# Shaping a nanobody against a DUF4183 protein

The target, a DUF4183 domain-containing protein from Bacillales (possibly one domain of it): MPLSIININVNVTGSSTRFFNILATTLTVADGTTIPATAFLNDSGVAATTFPIVTNGYYNFYVNGVLQEGDSYTISASELTFNTVTGLISAGTPLVVEAVEFVTTT

The starting nanobody: EVQLVESGGGLVQPGGSLTLSCAASGFTSDIILMAWYRQAPGKKRELVAYIFRGGRTFYMKSVKGRFTISRDNAKNSVYLQMNSLRAEDTAVYYCAAFERESFALYWGQGTLVTVSS

The two are predicted to dock like this:
């Protein structure tokens, strides 16, 4: 089978959607602790119903502006879940979920 | 440069009132949320109230009904009307803001409120 060179033209558009939760009370974190998507507000201050599902991209999670290690949490449409971490997050701490989605077109 | 400048702090008797103001400048995108935090001597900083650009508010339980947060989006300013002040409200009050394109709060330098007879 002969080798051939394929010419591929790709356009990539990225978007970032952010969700904000400033904790009203101190959160005790253990493995499997969850925060529902409805506890987060979008840019307009409206409560989220779900987190967007990211098919080509990733999520980031920030605690007081500090990006969290990717294995320490999971994001589903309904909730953020903490994995294998323990501790306290003080009341007044801002939490941010960022959904980054890439759309490729040819 | 980004700046948050608080004013209006001072000495007041119990039961008195104060209005705190904070003017924001140097931001290059919308300020999504503005907030007041406070820190009493020997205590950790705590959220007092916040207000979103669209007007949604939150108050900590101990100040709800006594404090009112408001903002003027055209001036990028936030205000805290503090009524029925108590000794436990004595603290340095900090203005804070979330800009759309950031993931952390920006902080002011603080203004001291002392409630004492």
């Amino acid at each position: 089978m002969p080798l051939s060179i394929i010419n591929i033209n790709v356009n990539v558009t990225g978007s970032s959607t952010r969700f904000f939760n400033i904790l009203a009370t101190t959160l005790t974190v253990a493995d499997g602790t969850t925060i529902p998507a409805t506890a987060f507000l979008n840019d307009s201050g409206v409560a989220a119903t779900t987190f967007p599902i990211v098919t080509n991209g990733y999520y980031n999670f920030y605690v007081n502006g500090v990006l969290q290690e990717g294995d320490s949490y999971t994001i589903s449409a309904s909730e953020l879940t903490f994995n294998t971490v323990t501790g306290l997050i003080s009341a007044g701490t801002p939490l941010v979920v960022e959904a980054v989605e890439f759309v490729t077109t040819t | 440069e980004v700046q948050l400048v608080e004013s209006g702090g001072g000495l007041v008797q119990p039961g008195g009132s104060l209005t705190l103001s904070c003017a924001a400048s140097g931001f290059t995108s919308d300020i999504i949320l503005m907030a007041w935090y406070r820190q009493a001597p020997g205590k950790k900083r705590e959220l007092v109230a916040y207000i979103f650009r669209g007007g949604r508010t939150f108050y900590m339980k101990s100040v709800k009904g006594r404090f009112t947060i408001s903002r003027d989006n055209a001036k990028n300013s936030v205000y805290l009307q503090m009524n029925s002040l108590r000794a436990e409200d004595t603290a340095v009050y900090y203005c804070a803001a979330f800009e759309r394109e950031s993931f952390a709060l920006y902080w002011g330098q603080g203004t001291l409120v002392t409630v004492s007879s």

Residues are numbered sequentially along each chain, without an antibody numbering scheme. The site combines a largely hydrophobic strand surface, including target F20, I22, Y62, P94 and V96, with charged R18 and loops around L41 to G45 and G65. All three binding loops of the nanobody (CDR1, CDR2 and CDR3) touch it, as does the framework.

Every structure and outcome here is a computer prediction rather than a measurement. Each step mutates the working design, the best so far, and is judged against it.

## CDR2 and its partners

Step 1. Binder F58 rests against target A24. What does F58->M do to target engagement?

Prediction: probably weaker engagement. M58 finds no stable partner, and binder L47 loses target I22. A flexible chain may fill this spot less well than a ring.

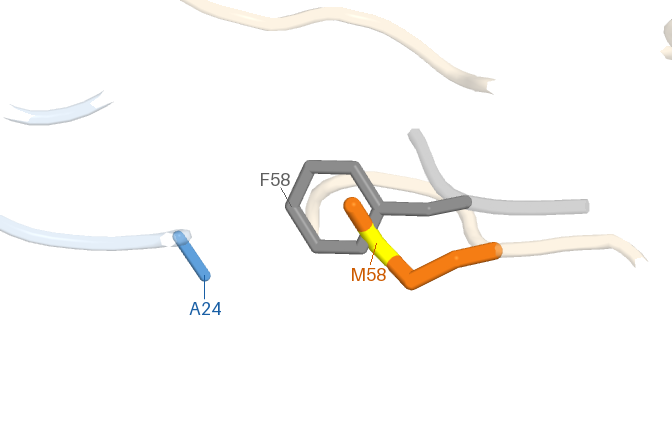
F58->M near target A24, with the old side chain gray, the new one orange and the target blue. In every panel, a dashed line is a polar contact in that particular model; only those that persist from model to model count as bonds in the text.

Step 2. Binder F52 lies against target F20, L41 and G45. How would F52->Y change engagement?

Prediction: it weakens engagement. Y52 keeps L41 and G45 but loses F20, and binder L47 parts from target I22. The added hydroxyl may shift the ring off the hydrophobic surface.

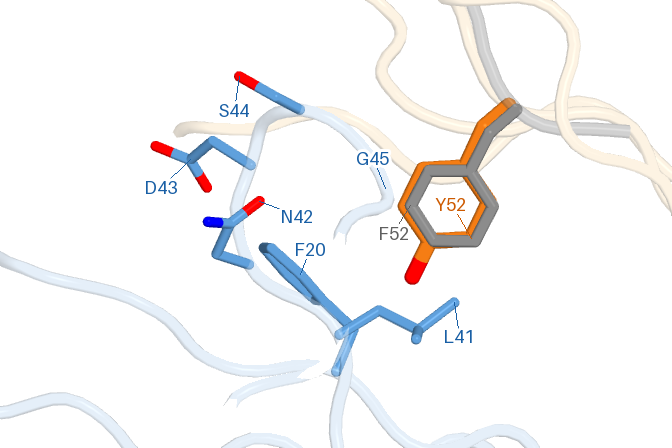
F52->Y beside target F20 and the loop from L41 to G45.

Step 3. Binder R56 touches target L41 and hydrogen-bonds to the G45 backbone. Binder F98 covers target F20, P94 and V96, while binder E101 grazes target R18. Should R56->H/F98->R/E101->R keep, gain or lose binding?

Prediction: likely to lose binding heavily. No reliable pose emerges. Placing R98's charge on a hydrophobic patch is a plausible cause, though the three effects cannot be separated.

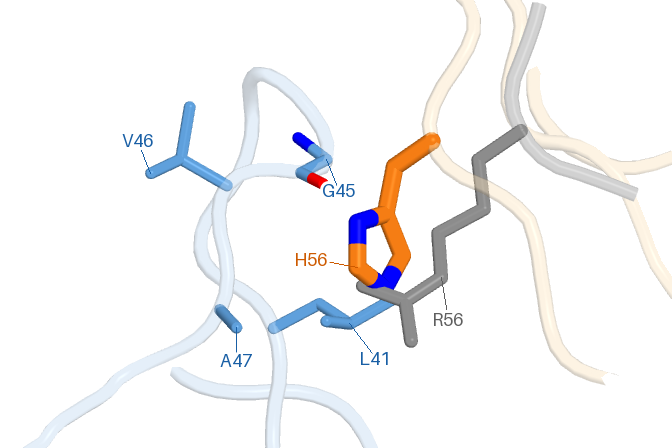
R56->H beside target L41, G45, V46 and A47.

Step 4. Binder I32 meets target F20 and D43, while binder R56 and F58 reach target L41, G45 and A24. Would I32->K/R56->V/F58->M tighten or loosen the grip?

Prediction: loosen it. The binder's placement becomes uncertain. F58->M is already unfavorable alone, so this says little about the other mutations.

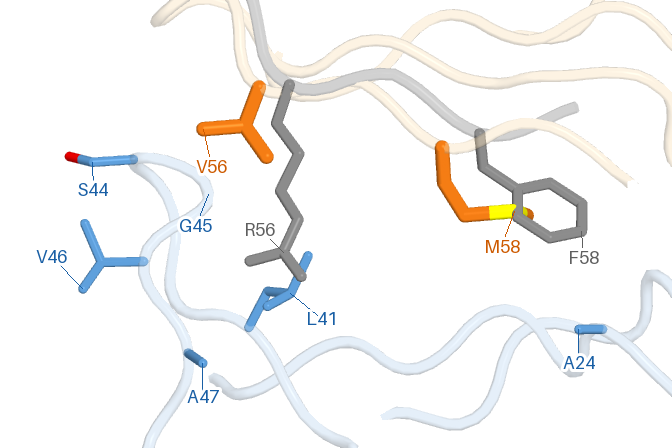
R56->V/F58->M near target A24, L41 and G45.

Step 5. Binder F52 and R56 share target L41 and G45, with F52 also reaching F20. Binder A104 skims target G65. What follows from F52->V/R56->P/A104->S?

Prediction: probably weaker engagement. There is no dependable pose to inspect, but valine may offer too little surface, and proline may distort CDR2.

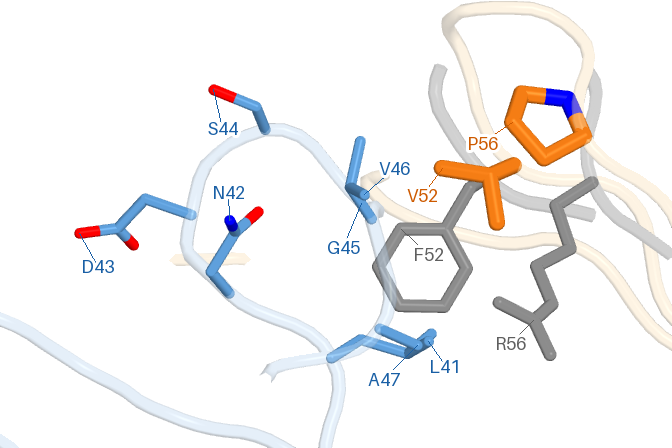
F52->V/R56->P along target L41 to A47.

Step 6. Binder Y50 leans on target I22. How would Y50->L alter engagement?

Prediction: it weakens engagement greatly. The complex has no convincing arrangement. Leucine is hydrophobic, so the loss suggests that tyrosine's particular shape matters here.

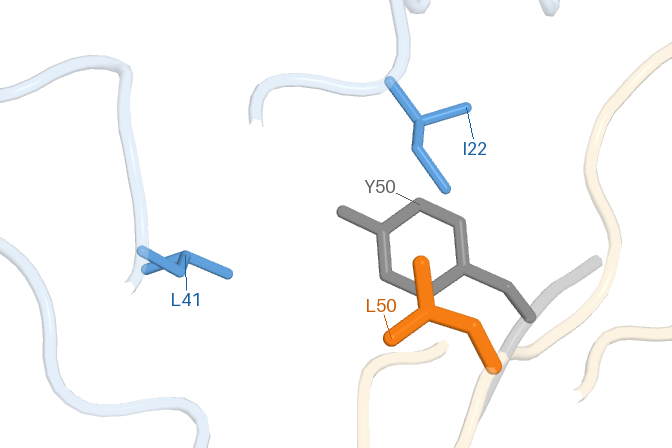
Y50->L near target I22 and L41.

Step 7. Binder F58 contacts target A24. Is F58->W expected to keep, gain or lose binding?

Prediction: likely to keep it about the same. W58 still touches A24, which, alongside the methionine result, suggests a preference for a ring. The working design retains F58.

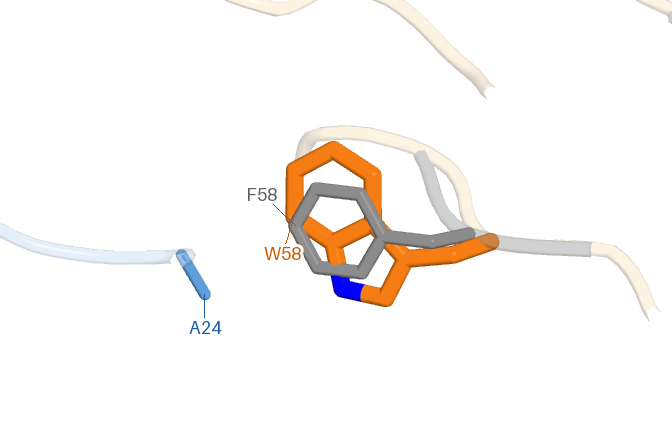
F58->W next to target A24.

Step 8. Binder G54 has no lasting contact with the target. Would G54->S tighten or loosen the grip?

Prediction: tighten it. S54 nestles against target S44 and hydrogen-bonds to its backbone. Binder F52 gains target D43 and S44, although binder R56 loses target L41. The small polar side chain probably helps fasten the two loops together. S54 joins the working design.

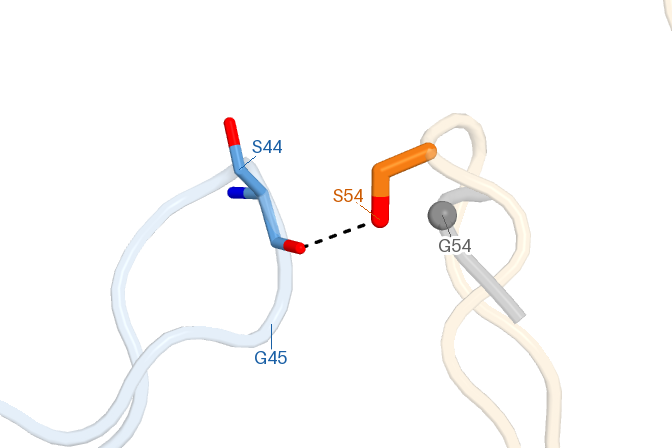
G54->S beside target S44 and G45.

## CDR3 and CDR1 over the strands

Step 9. Binder F103 touches target R18, Y62 and E98, and shares a backbone hydrogen bond with target G65. What is the consequence of F103->L?

Prediction: probably much weaker engagement. The binder cannot be placed with confidence. In this version of CDR3, the broad ring may be needed to seat the loop.

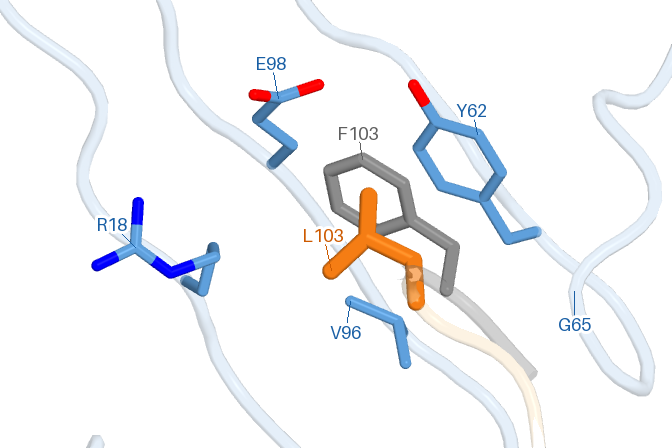
F103->L among target R18, Y62, G65, V96 and E98.

Step 10. Binder I32 sits against target F20 and D43. How would I32->V change engagement?

Prediction: it strengthens engagement. V32 touches the same residues, so the contacts do not explain the gain. The working design now carries V32 and S54.

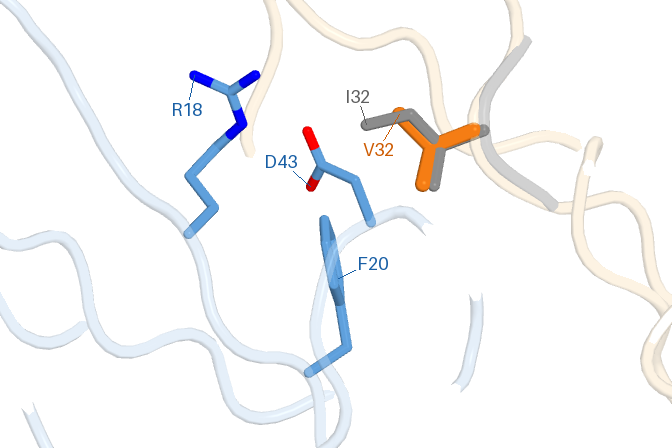
I32->V near target R18, F20 and D43.

Step 11. Binder V32 meets target F20 and D43, and binder L105 meets target P94. Binder R100 makes a backbone hydrogen bond with target R18, despite their like charges. Should V32->N/R100->W/L105->V keep, gain or lose binding?

Prediction: likely to lose much of its binding. No trustworthy pose appears. Polarity beside F20, bulk at position 100 or shorter reach toward P94 could each contribute.

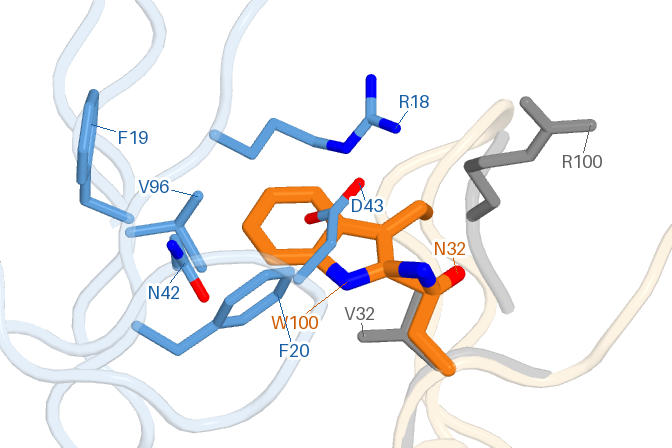
V32->N/R100->W, laid onto the earlier design's pose, near target R18, F20 and D43.

Step 12. Binder V32 touches target F20 and D43, and binder F52 lines target L41 and D43 to G45. Binder F103 contacts target R18, Y62, V96 and E98 and bonds to G65. Would V32->L/F52->R/F103->H tighten or loosen the grip?

Prediction: loosen it greatly. The pose is unresolved. Making two aromatic positions more polar may cost hydrophobic packing, but no single mutation can be blamed.

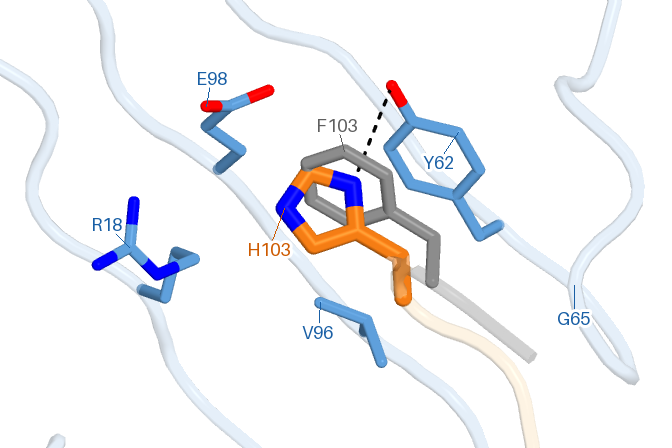
F103->H among target R18, Y62, G65, V96 and E98.

Step 13. With V32 in place, binder F103 has those same partners, including its bond to target G65. What does F103->L do in this setting?

Prediction: probably much weaker engagement. L103 keeps target R18, Y62 and E98 but loses V96 and the G65 bond. Binder F98 and L105 both leave target P94, and binder M60 leaves target A24. The disturbance appears to spread across the interface.

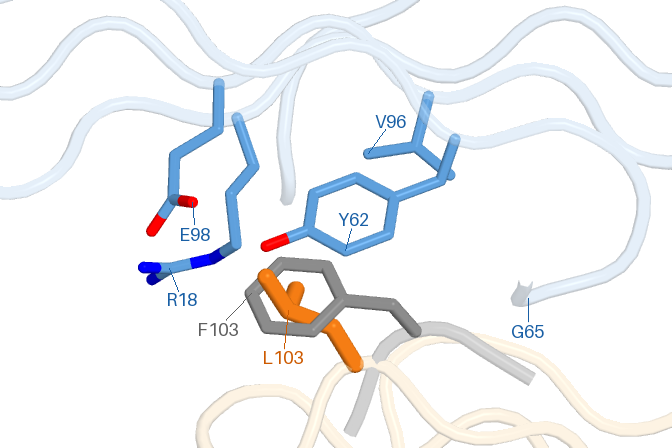
F103->L with target R18, Y62, G65, V96 and E98.

Step 14. Binder V32 rests on target F20 and D43. How would V32->L alone affect engagement?

Prediction: it weakens engagement sharply. No credible pose results, so this mutation could be enough to explain step 12. Valine and isoleucine both branch next to the backbone, whereas leucine branches farther out and may fit poorly.

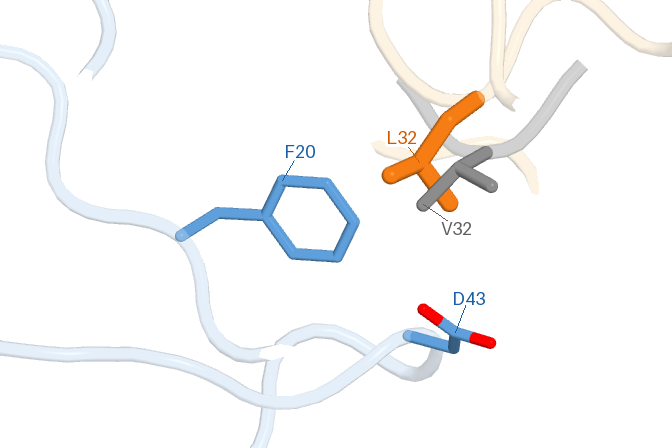
V32->L beside target F20 and D43.

## CDR2 and CDR3 at the target's loops

Step 15. Binder S54 touches target S44 and bonds to its backbone. Is S54->Q expected to keep, gain or lose binding?

Prediction: likely a large loss. The binder's position is uncertain. Glutamine can also donate a hydrogen bond, but is probably too long for a turn that accepts glycine or serine.

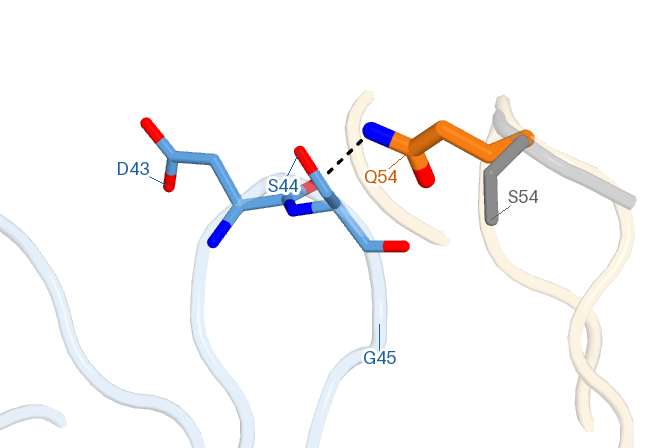
S54->Q beside target D43, S44 and G45.

Step 16. Binder R56 touches and bonds to target G45, and binder F98 covers target F20, P94 and V96. Binder F103 meets target R18, Y62, V96 and E98 and bonds to G65. Would R56->K/F98->L/F103->L tighten or loosen the grip?

Prediction: tighten it. K56 touches G45 without the hydrogen bond, and L98 keeps F20 and P94. L103 holds R18, Y62, V96 and the G65 bond. Binder R100 now presses against target R18, while binder V32 loses target D43.

Since F103->L alone is strongly unfavorable, its effect depends on its companions. Perhaps the smaller L98 lets L103 settle against V96, but neither L98 nor K56 is tested alone. All three enter the working design.

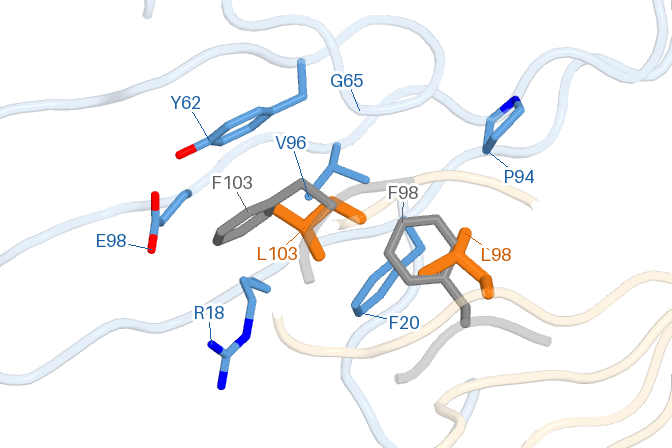
F98->L/F103->L near target R18, F20, Y62, G65, P94 and V96.

Step 17. Binder F52 spans target F20, L41 and D43 to G45, and binder K56 touches G45. Binder L103 meets target R18, Y62 and V96 and bonds to G65. What does F52->W/K56->S/L103->Y do to engagement?

Prediction: probably far weaker engagement. W52 keeps the same partners, and Y103 adds packing and a hydrogen bond with target E98. However, S56 only brushes target S44 and G45, and binder L47 loses target I22. These losses may matter, but the contacts do not clearly explain so large a drop. The working design stays unchanged.

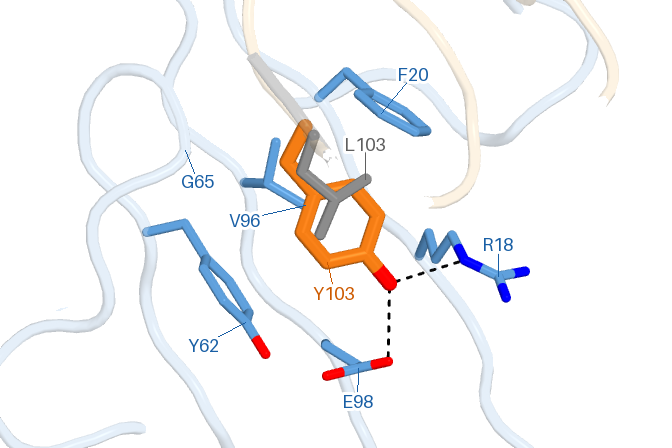
L103->Y near target R18, Y62, G65, V96 and E98.

## The whole interface

The best design carries I32->V/G54->S/R56->K/F98->L/F103->L. It has a confidently modelled interface and is predicted to engage far better than the starting nanobody.

Its sequence: EVQLVESGGGLVQPGGSLTLSCAASGFTSDIVLMAWYRQAPGKKRELVAYIFRSGKTFYMKSVKGRFTISRDNAKNSVYLQMNSLRAEDTAVYYCAALERESLALYWGQGTLVTVSS

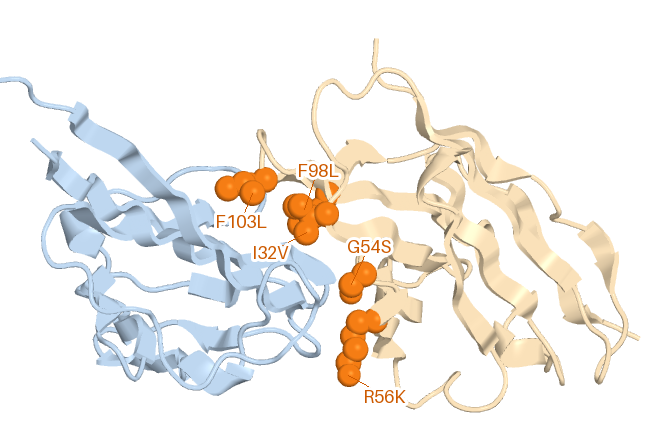
The final complex, with the target pale blue, the binder pale orange and side chains that differ from the start as orange spheres.

Over the strands, the predictions favor carefully shaped hydrophobic side chains. Binder position 32 prefers valine against target F20, with isoleucine second. Binder Y50 covers target I22 alongside binder L33 and L47, while binder Y37, never mutated here, bonds to the backbone of target G92.

Along the target's L41 to G45 loop, they favor binder F52 for packing, a small hydrogen-bonding serine at 54 and an aromatic ring at 58. Position 56 holds arginine or lysine in every working design, though it is never varied alone.

In CDR3, they favor L98 on target F20 and P94 together with L103 on target R18, Y62 and V96, a pairing seen only with K56. The L103 backbone bonds to target G65, while binder R100 forms a salt bridge with target D43 and binder L105 contacts target P94 and N64.

The predictions argue against leucine at binder position 32 or 50, tyrosine at 52, glutamine at 54, methionine at 58, and leucine at 103 without its accompanying mutations.